Reading a Nanobody Interface on a DUF7660 Domain, One Mutant at a Time

The target is a DUF7660 domain-containing protein from Actinomycetes, and the chain used here may be only one domain of it. Its name marks it as a domain of unknown function.

Target sequence: MDLDSQALNMSSRADLVEFLGGLADSFATHPERWQNANLPDFLNAWAAWLEDMDGYFQNRGESVPTSASWQLIAQMLLAARVYE

The site is mostly helical. Trp49, Tyr56 and Leu78 offer aromatic and greasy surface, while Asp4, Arg33, Asp52, Arg60 and Arg81 place charges around it. Tyr83 and Glu84 lie in a loop near the end of the chain.

The binder is a nanobody, a single antibody domain that reaches its target mainly through three loops, CDR1, CDR2 and CDR3. Residues in both chains are numbered sequentially along the sequence shown.

Starting binder: QVQLQESGGGLVQSGGSLRLSCAASRNFDSIQEYGWYRQAPGNQRELVASIFMFGQTSYVDSVKGRFTISRDIAENTVYLQMNSLNPEDTAVYYCKGVELRRRGIVDYWGKGTQVTVSS

Structure prediction before any mutation:
């Protein structure tokens, strides 16, 4: 199951653990797909996406999360790879 | 700068199938939404199907159950599988990508591929 599908279907802490392993493997095998490929850039992109994320959920007609969930953590990590 | 290139259009008989492809030149993973649109002569361009950043899909009612949008992340390509085609599906089909940036939303459009369904 690809990382996007894992995030979409995420429901447990164990799911997030497996997801993180896959995310690390993704960087090891396809670093060219990561626009934010060093730790400072990744962390800054993560923060920027969190600051802006209301728009993402609102544009999709979804409630803006008010607390962290395993799924939201996976979503923010995927976004942080490429958000600018 | 993302360039989108559609392929797979053509002439098909009613009841037939076609598979459209939309190849992205770069930055495939940064696009939050890919969509297929179509425009018949004399009509406005209309949304047909969307696939979102995390894999969710959406369809307009007239194609639901007949069309399937999908993607291959490794090949930077979005597909539209069109089954049970009828003459009303005749149109130019366009691929669209939507990218959210801090400075706003950026839309990318392909040049379109013609689909013609004969009766």
């Amino acid at each position: 199951m690809d990382l996007d599908s894992q995030a979409l279907n995420m429901s447990s802490r164990a799911d997030l653990v497996e997801f993180l392993g896959g995310l690390a493997d993704s960087f090891a095998t396809h670093p060219e797909r990561w626009q934010n490929a060093n730790l400072p850039d990744f962390l800054n992109a993560w923060a920027a996406w969190l600051e802006d994320m209301d728009g993402y959920f609102q544009n999709r007609g979804e409630s803006v999360p008010t607390s962290a969930s395993w799924q939201l953590i996976a979503q923010m990590l995927l976004a942080a790879r490429v958000y600018e | 700068q993302v360039q989108l290139q559609e392929s797979g259009g053509g002439l098909v008989q009613s009841g037939g199938s076609l598979r459209l492809s939309c190849a992205a030149s770069r930055n495939f993973d940064s696009i939050q939404e890919y969509g297929w649109y179509r425009q018949a002569p004399g009509n406005q361009r209309e949304l047909v199907a969307s696939i979102f950043m995390f894999g969710q899909t959406s369809y307009v009612d007239s194609v639901k159950g007949r069309f399937t949008i999908s993607r291959d992340i490794a090949e930077n390509t979005v597909y539209l599988q069109m089954n049970s085609l009828n003459p009303e599906d005749t149109a130019v089909y366009y691929c669209k990508g939507v990218e959210l940036r801090r400075r706003g939303i950026v839309d990318y459009w392909g040049k379109g591929t013609q689909v013609t369904v004969s009766s």

In the starting model, the binder's CDR1 residue Asp29 forms a salt bridge with target Arg33. In CDR2, Phe54 packs against target Tyr56, Gln75 and Leu78. In CDR3, Leu100 packs on target Tyr83, and Arg102 pairs with target Glu51. Structures and outcomes alike are computed: the verdicts express predicted interface quality, and no experiment stands behind them.

Each mutant below is compared with the parent, meaning the best design so far. Try to guess each answer before reading it.

What happens when two CDR2 aromatics each gain a hydroxyl, Phe52 to Tyr and Phe54 to Tyr?

Prediction: this mutant is a poorer predicted binder, and the parent stays. In the parent, Phe52 only grazes target Arg60, while Phe54 packs on target Tyr56, Gln75 and Leu78. The model finds no placement of the mutant that it trusts, so there are no new contacts to compare and the cause stays open.

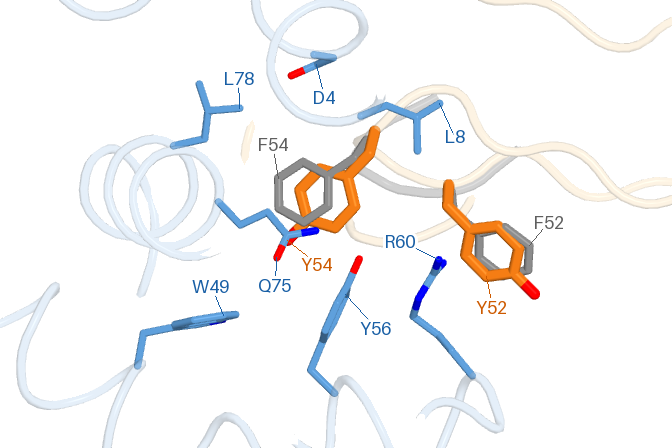
Phe52 to Tyr and Phe54 to Tyr laid onto the earlier design's pose, near target Tyr56, Arg60, Gln75 and Leu78, with old side chains gray, new ones orange and target residues blue. In every panel, a dashed line is a polar contact in that particular model; the text follows the consensus of the predictions, so the two can differ.

What do two neighbouring CDR3 replacements do, Glu99 to Gln and Leu100 to Met?

Prediction: predicted affinity rises, and this mutant becomes the parent. Glu99 has no steady contact beforehand, and Gln99 makes only a faint one with target Glu84. Position 100 changes more: Leu100 packs on target Tyr83 alone, whereas Met100 also reaches Trp49, Asp52 and Tyr56. A likely reason is methionine's longer, flexible side chain, though the two replacements are not tested apart.

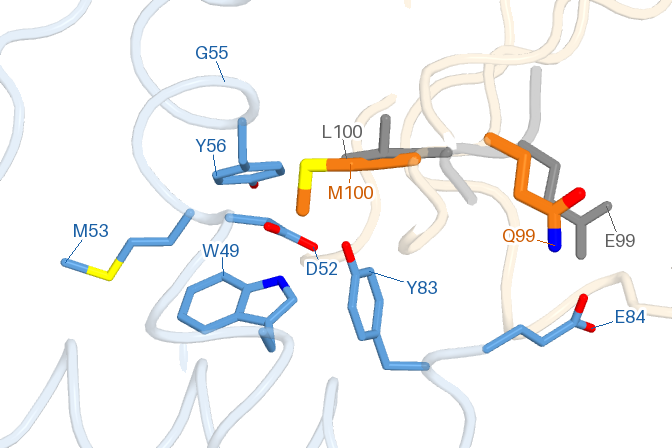
Leu100 to Met and Glu99 to Gln, with target Trp49, Asp52, Tyr56, Tyr83 and Glu84.

In CDR1, what follows from Asp29 to Glu together with Ser30 to Ala?

Prediction: the pair is predicted to be advantageous, and the parent changes again. Asp29 holds a salt bridge with target Arg33; Glu29 keeps it and adds one with Arg81, despite sitting near the like charge of target Asp4. Ala30 still packs on target Val82, as Ser30 does. Two framework hydrogen bonds to Arg33 disappear, from the backbone of Ile73 and from Asn76. The extra length of glutamate may explain the second salt bridge, but the gain belongs to the pair.

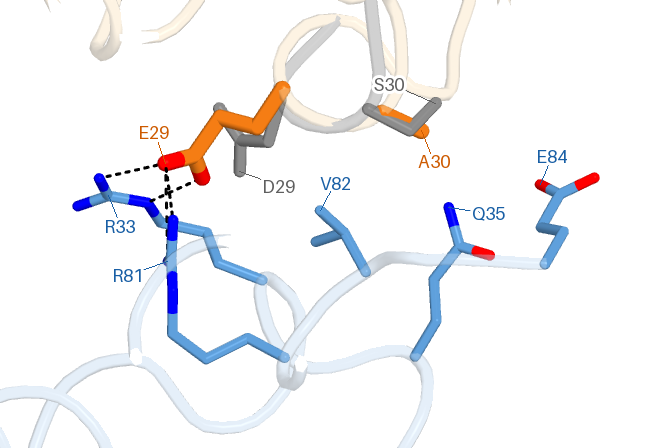
Asp29 to Glu and Ser30 to Ala, with target Arg33, Arg81, Val82 and Glu84.

How does the site take a large ring in CDR1, Ala30 to Trp, combined with Phe54 to Tyr in CDR2?

Prediction: this mutant is far inferior by the score, so the parent stands. Before the change, Ala30 packs on target Val82, and Phe54 on target Tyr56, Gln75 and Leu78. Afterwards the model offers no reliable pose. Tryptophan's bulk may be hard to fit beside Val82, but neither replacement can be blamed alone.

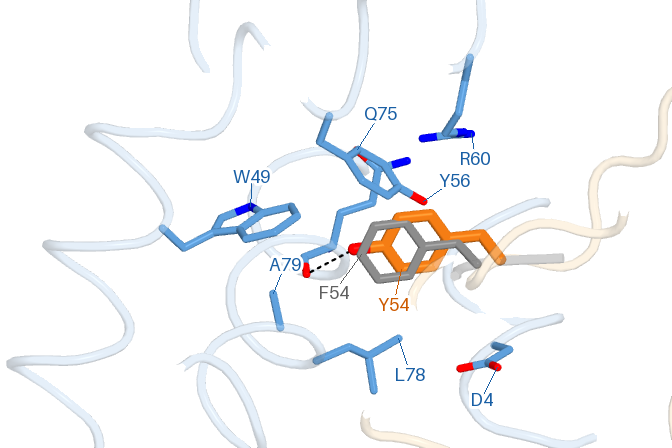
Phe54 to Tyr, with target Tyr56, Gln75, Leu78 and Ala79 among the residues drawn.

What if Val98, a CDR3 residue with no steady target contact, is changed to Phe?

Prediction: the mutant is more likely to bind, by the model, and it becomes the parent. Phe98 now packs on target Asn59, and Glu33 in CDR1 gains a hydrogen bond to the same residue. This replacement is tested alone, so the predicted gain is its own. The larger side chain probably reaches a surface that valine misses.

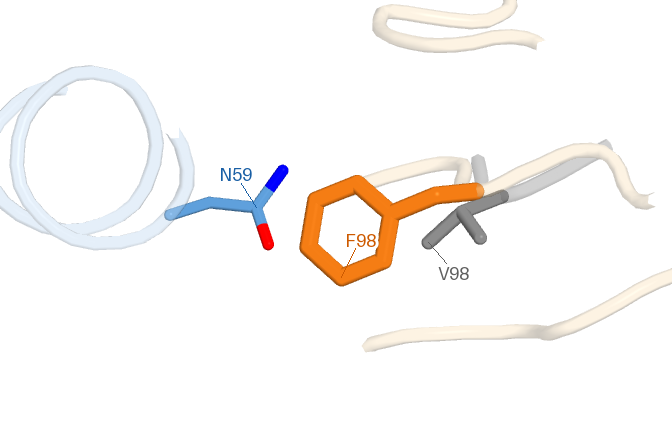
Val98 to Phe, with target Asn59.

Can Phe52 in CDR2 become Leu while Arg101 in CDR3 becomes Tyr?

Prediction: predicted affinity falls sharply, and the parent is kept. The direct packing survives: Leu52 stays on target Arg60, as Phe52 does, and Tyr101 stays on target Glu84, as Arg101 does. The losses are elsewhere, in hydrogen bonds from Asn27 to Glu84, Glu33 to Asn59 and Gln56 to Arg60. Losing those polar contacts may account for the drop, though not for which replacement causes it.

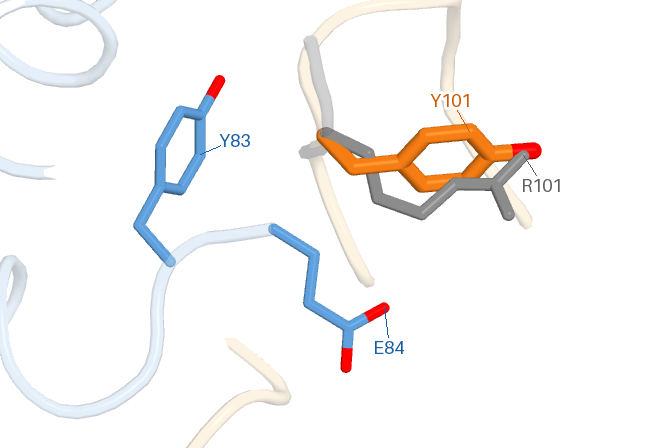
Arg101 to Tyr, with target Tyr83 and Glu84.

In CDR3, what do Met100 to Phe and Arg101 to Lys do together?

Prediction: the pair is predicted to be strongly damaging, and the parent remains. Met100 packs on target Trp49, Asp52, Gly55, Tyr56 and Tyr83; Phe100 keeps only Gly55 and Tyr56. Lys101 still packs on target Glu84 and even gains a salt bridge with it. Binder Gln32 also loses Trp49, and Phe54 loses Tyr56. Perhaps the stiffer phenylalanine cannot follow this surface as methionine does, but the share owed to Lys101 is unknown.

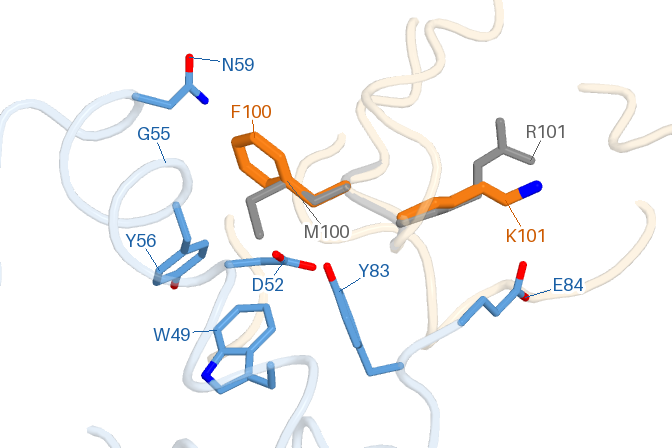
Met100 to Phe and Arg101 to Lys, with target Trp49, Asp52, Gly55, Tyr56, Tyr83 and Glu84.

What comes of Phe54 to Tyr beside Gly55 to Leu, both in CDR2?

Prediction: this is a poorer predicted binder, and the parent holds its place. Yet contacts increase. Tyr54 keeps the packing of Phe54 on target Tyr56, Gln75 and Leu78 and adds a hydrogen bond to the backbone of Gln75. Leu55 packs on target Asp4 and Ser5, where Gly55 has only a slight contact with Leu8. Greasy leucine against those polar residues may be a poor match, but the contact list does not settle it.

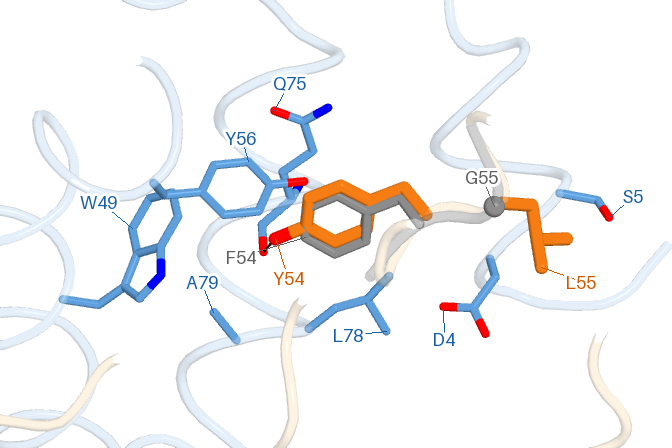
Phe54 to Tyr and Gly55 to Leu, with target Asp4, Ser5, Tyr56, Gln75 and Leu78.

How do Phe54 to Arg in CDR2 and Arg101 to Thr in CDR3 fare?

Prediction: the mutant is much less likely to bind, by the model, and the parent is unchanged. Phe54 packs on target Tyr56, Gln75 and Leu78, and Arg101 packs on target Glu84. No dependable pose emerges for the mutant. A charged arginine probably suits the partly greasy patch under position 54 less well than phenylalanine, though Thr101 could contribute just as much.

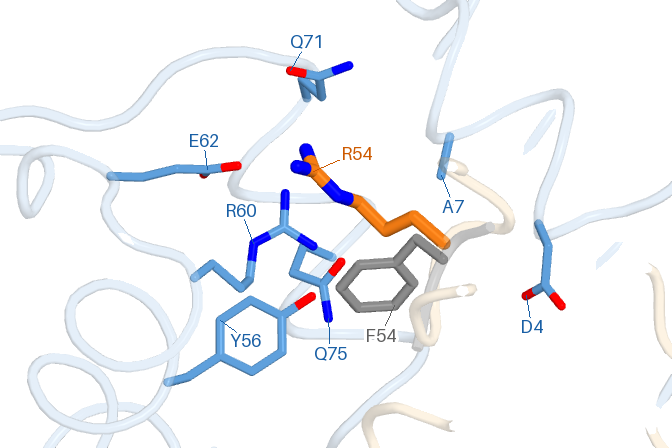
Phe54 to Arg, with target Tyr56, Arg60, Glu62 and Gln75 among the residues drawn.

What if Ala30 in CDR1 returns to Ser while Phe98 in CDR3 becomes Asn?

Prediction: this mutant is far inferior by the score, and the parent stays. Ser30 packs on target Val82, where Ala30 has only light contact with Gln35, Val82 and Glu84. Asn98 keeps just a trace of Phe98's packing on target Asn59. Binder Gln32 loses Trp49 and Tyr56, and Met53 loses Ala79. The smaller asparagine may leave position 98 underfilled, but the pair is not separated.

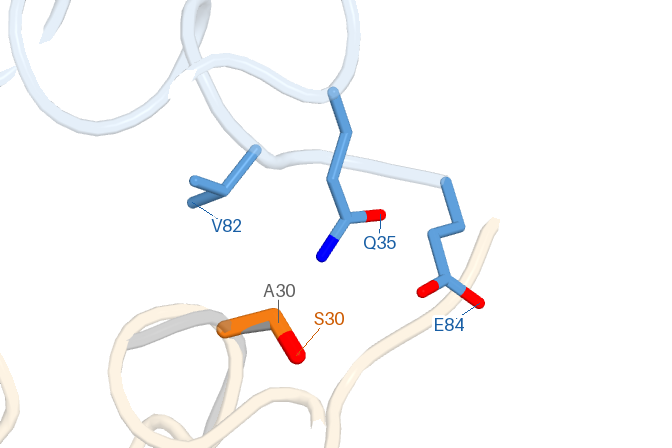
Ala30 to Ser, with target Gln35, Val82 and Glu84.

Does it matter if Glu33 in CDR1 is shortened to Asp?

Prediction: the replacement is predicted to be tolerated, scoring about level with the parent, which is retained. Glu33 has a hydrogen bond to target Asn59; Asp33 loses it and only skims Tyr56 and Arg60. Asp is one carbon shorter, which may explain the lost bond. That loss evidently costs little in the model.

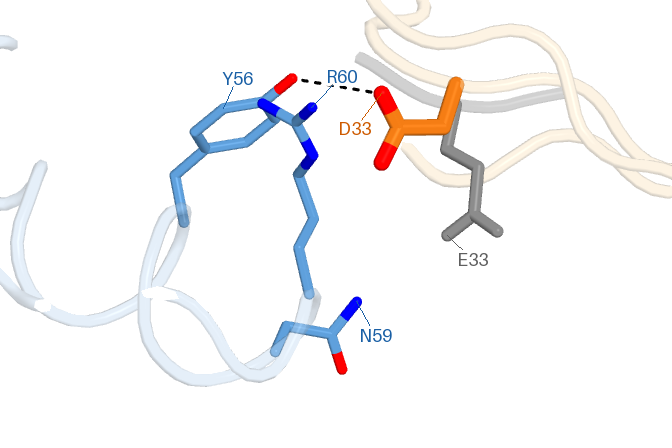
Glu33 to Asp, with target Tyr56, Asn59 and Arg60.

What does Arg101 to Pro do in CDR3, with nothing else altered?

Prediction: predicted affinity falls by a large margin, and the parent is kept. Arg101 packs on target Glu84; Pro101 has only a slight contact with Tyr83. Binder Asn27 also loses its hydrogen bond to Glu84, Gln32 its packing on Trp49, and Phe98 its packing on Asn59. Proline is short and uncharged, so it probably cannot replace arginine beside an acidic residue. Here the replacement stands alone, so the predicted loss is its own.

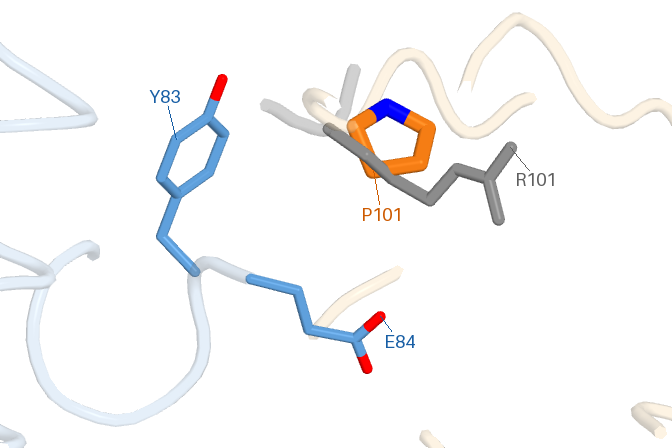
Arg101 to Pro, with target Tyr83 and Glu84.

What happens when Glu29 in CDR1 goes back to Asp and Phe98 in CDR3 becomes Gly?

Prediction: the combination is predicted to be severely damaging, and the parent survives. Asp29 keeps the salt bridge with target Arg33 but loses the one with Arg81. Gly98 has no steady contact, whereas Phe98 packs on target Asn59. Arg101 gains a salt bridge with Glu84, yet hydrogen bonds from Asn27 to Glu84 and from Glu33 to Asn59 vanish. Glycine has no side chain to pack, a plausible part of the loss, but the shares cannot be divided.

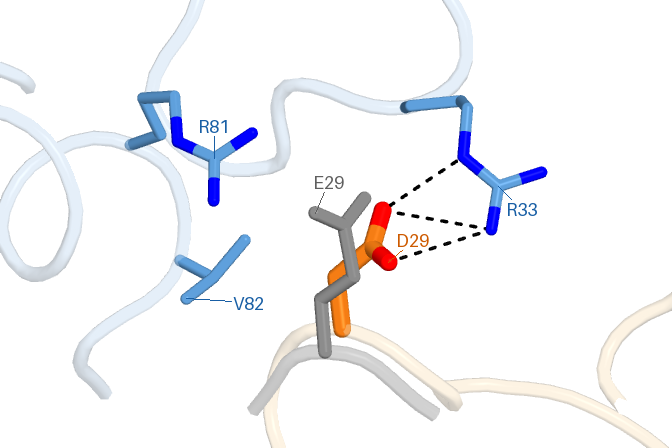
Glu29 to Asp, with target Arg33, Arg81 and Val82.

Does position 33 need its charge, or will Glu33 to Gln do?

Prediction: the mutant comes out level with the parent, which stays. Gln33 keeps the hydrogen bond to target Asn59. Asn59 is neutral, so a neutral partner probably serves as well as a charged one.

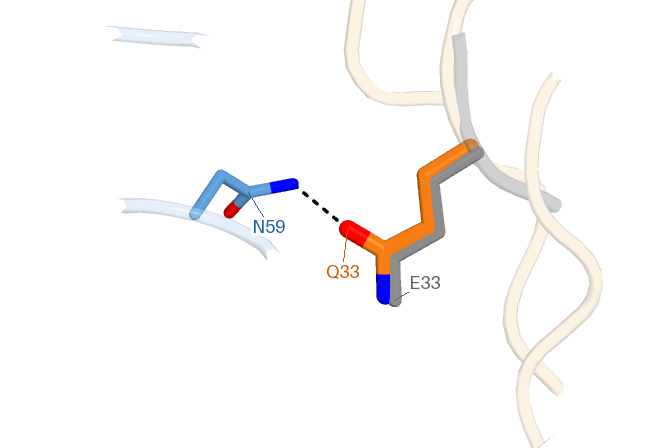
Glu33 to Gln, with target Asn59.

What do Gln56 to Glu in CDR2 and Arg102 to His in CDR3 change?

Prediction: no real difference is predicted, so the parent remains. Gln56 hydrogen-bonds to target Arg60 and Glu62; Glu56 instead packs on Leu8 and Arg60 and forms a salt bridge with Arg60. His102 gives up a hydrogen bond to the backbone of Asn44 but gains one to Asp52, and its own backbone pairing with Glu84 persists. New contacts may simply offset lost ones.

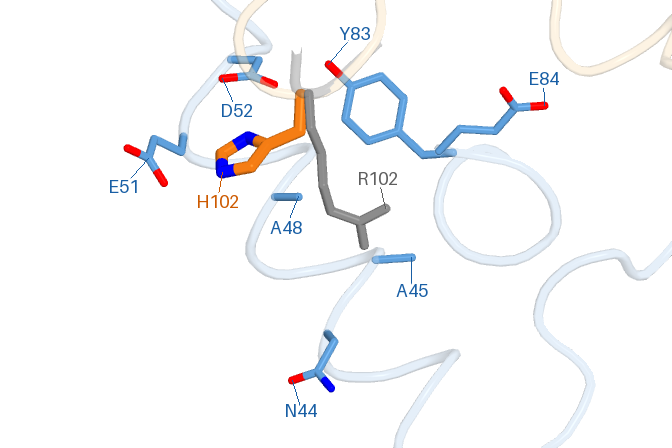
Arg102 to His, with target Asn44, Ala48, Glu51, Asp52 and Glu84.

Last question: what do Phe52 to Tyr and Gln56 to Pro do together in CDR2?

Prediction: this is a better predicted binder, and it becomes the parent. Phe52 packs on target Arg60; Tyr52 packs on Tyr56 as well. Pro56 gives up Gln56's hydrogen bonds to Arg60 and Glu62 but packs on Leu8 and Arg60. Nearby, the backbone of Met53 gains a hydrogen bond to target Tyr56, and both Met53 and Phe54 pack on Trp49. The added packing may outweigh the lost polar contacts, with credit shared between the two replacements.

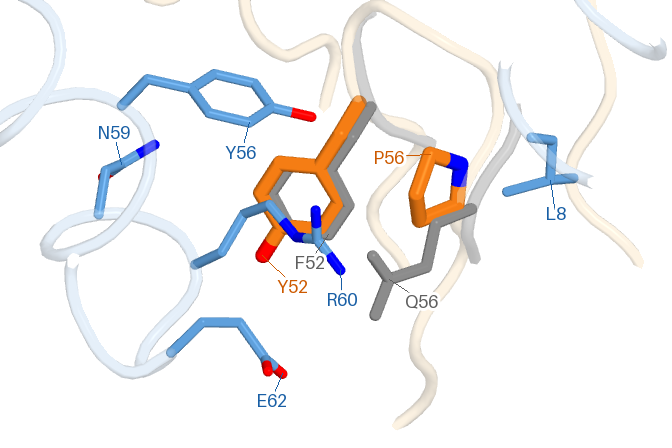
Gln56 to Pro and Phe52 to Tyr, with target Leu8, Tyr56, Arg60 and Glu62.

That mutant is the overall best, and it is predicted to be far better than the starting design.

Final binder: QVQLQESGGGLVQSGGSLRLSCAASRNFEAIQEYGWYRQAPGNQRELVASIYMFGPTSYVDSVKGRFTISRDIAENTVYLQMNSLNPEDTAVYYCKGFQMRRRGIVDYWGKGTQVTVSS

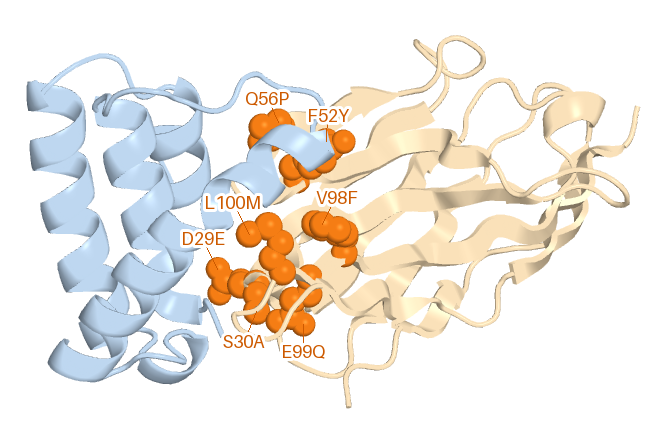
The whole final complex, with the target pale blue, the binder pale orange and the side chains that differ from the start shown as orange spheres.

What does this target want from a binder? The predictions favor a broad, well-packed centre with matched charges at its edges. In CDR2, they favor keeping Phe54 over Trp49, Tyr56, Gln75 and Leu78: every mutant with Tyr or Arg there scores worse, though always alongside another replacement. Tyr52 and Pro56 are favored as a pair, packing around Tyr56, Arg60 and Leu8.

In CDR3, a large aromatic at 98 is favored over valine, and the mutants with Asn or Gly there fall, each in a pair. Flexible Met100 suits the surface from Trp49 to Tyr83, although its gain arrives with Gln99. Arg101, near Glu84, looks hard to replace: Pro fails alone, and Tyr, Lys and Thr fail in company. Position 102 seems more forgiving, since His is tolerated alongside Glu56.

In CDR1, an acidic residue at 29 answers Arg33, and glutamate also reaches Arg81. A small residue at 30 sits comfortably by Val82; the one mutant with Trp there does badly, with Tyr54 also present. Position 33 is flexible, accepting Glu, Asp or Gln. The predictions advise against putting charge at 54, shrinking 98 or giving up Arg101, and they warn that extra contacts alone do not guarantee a better score.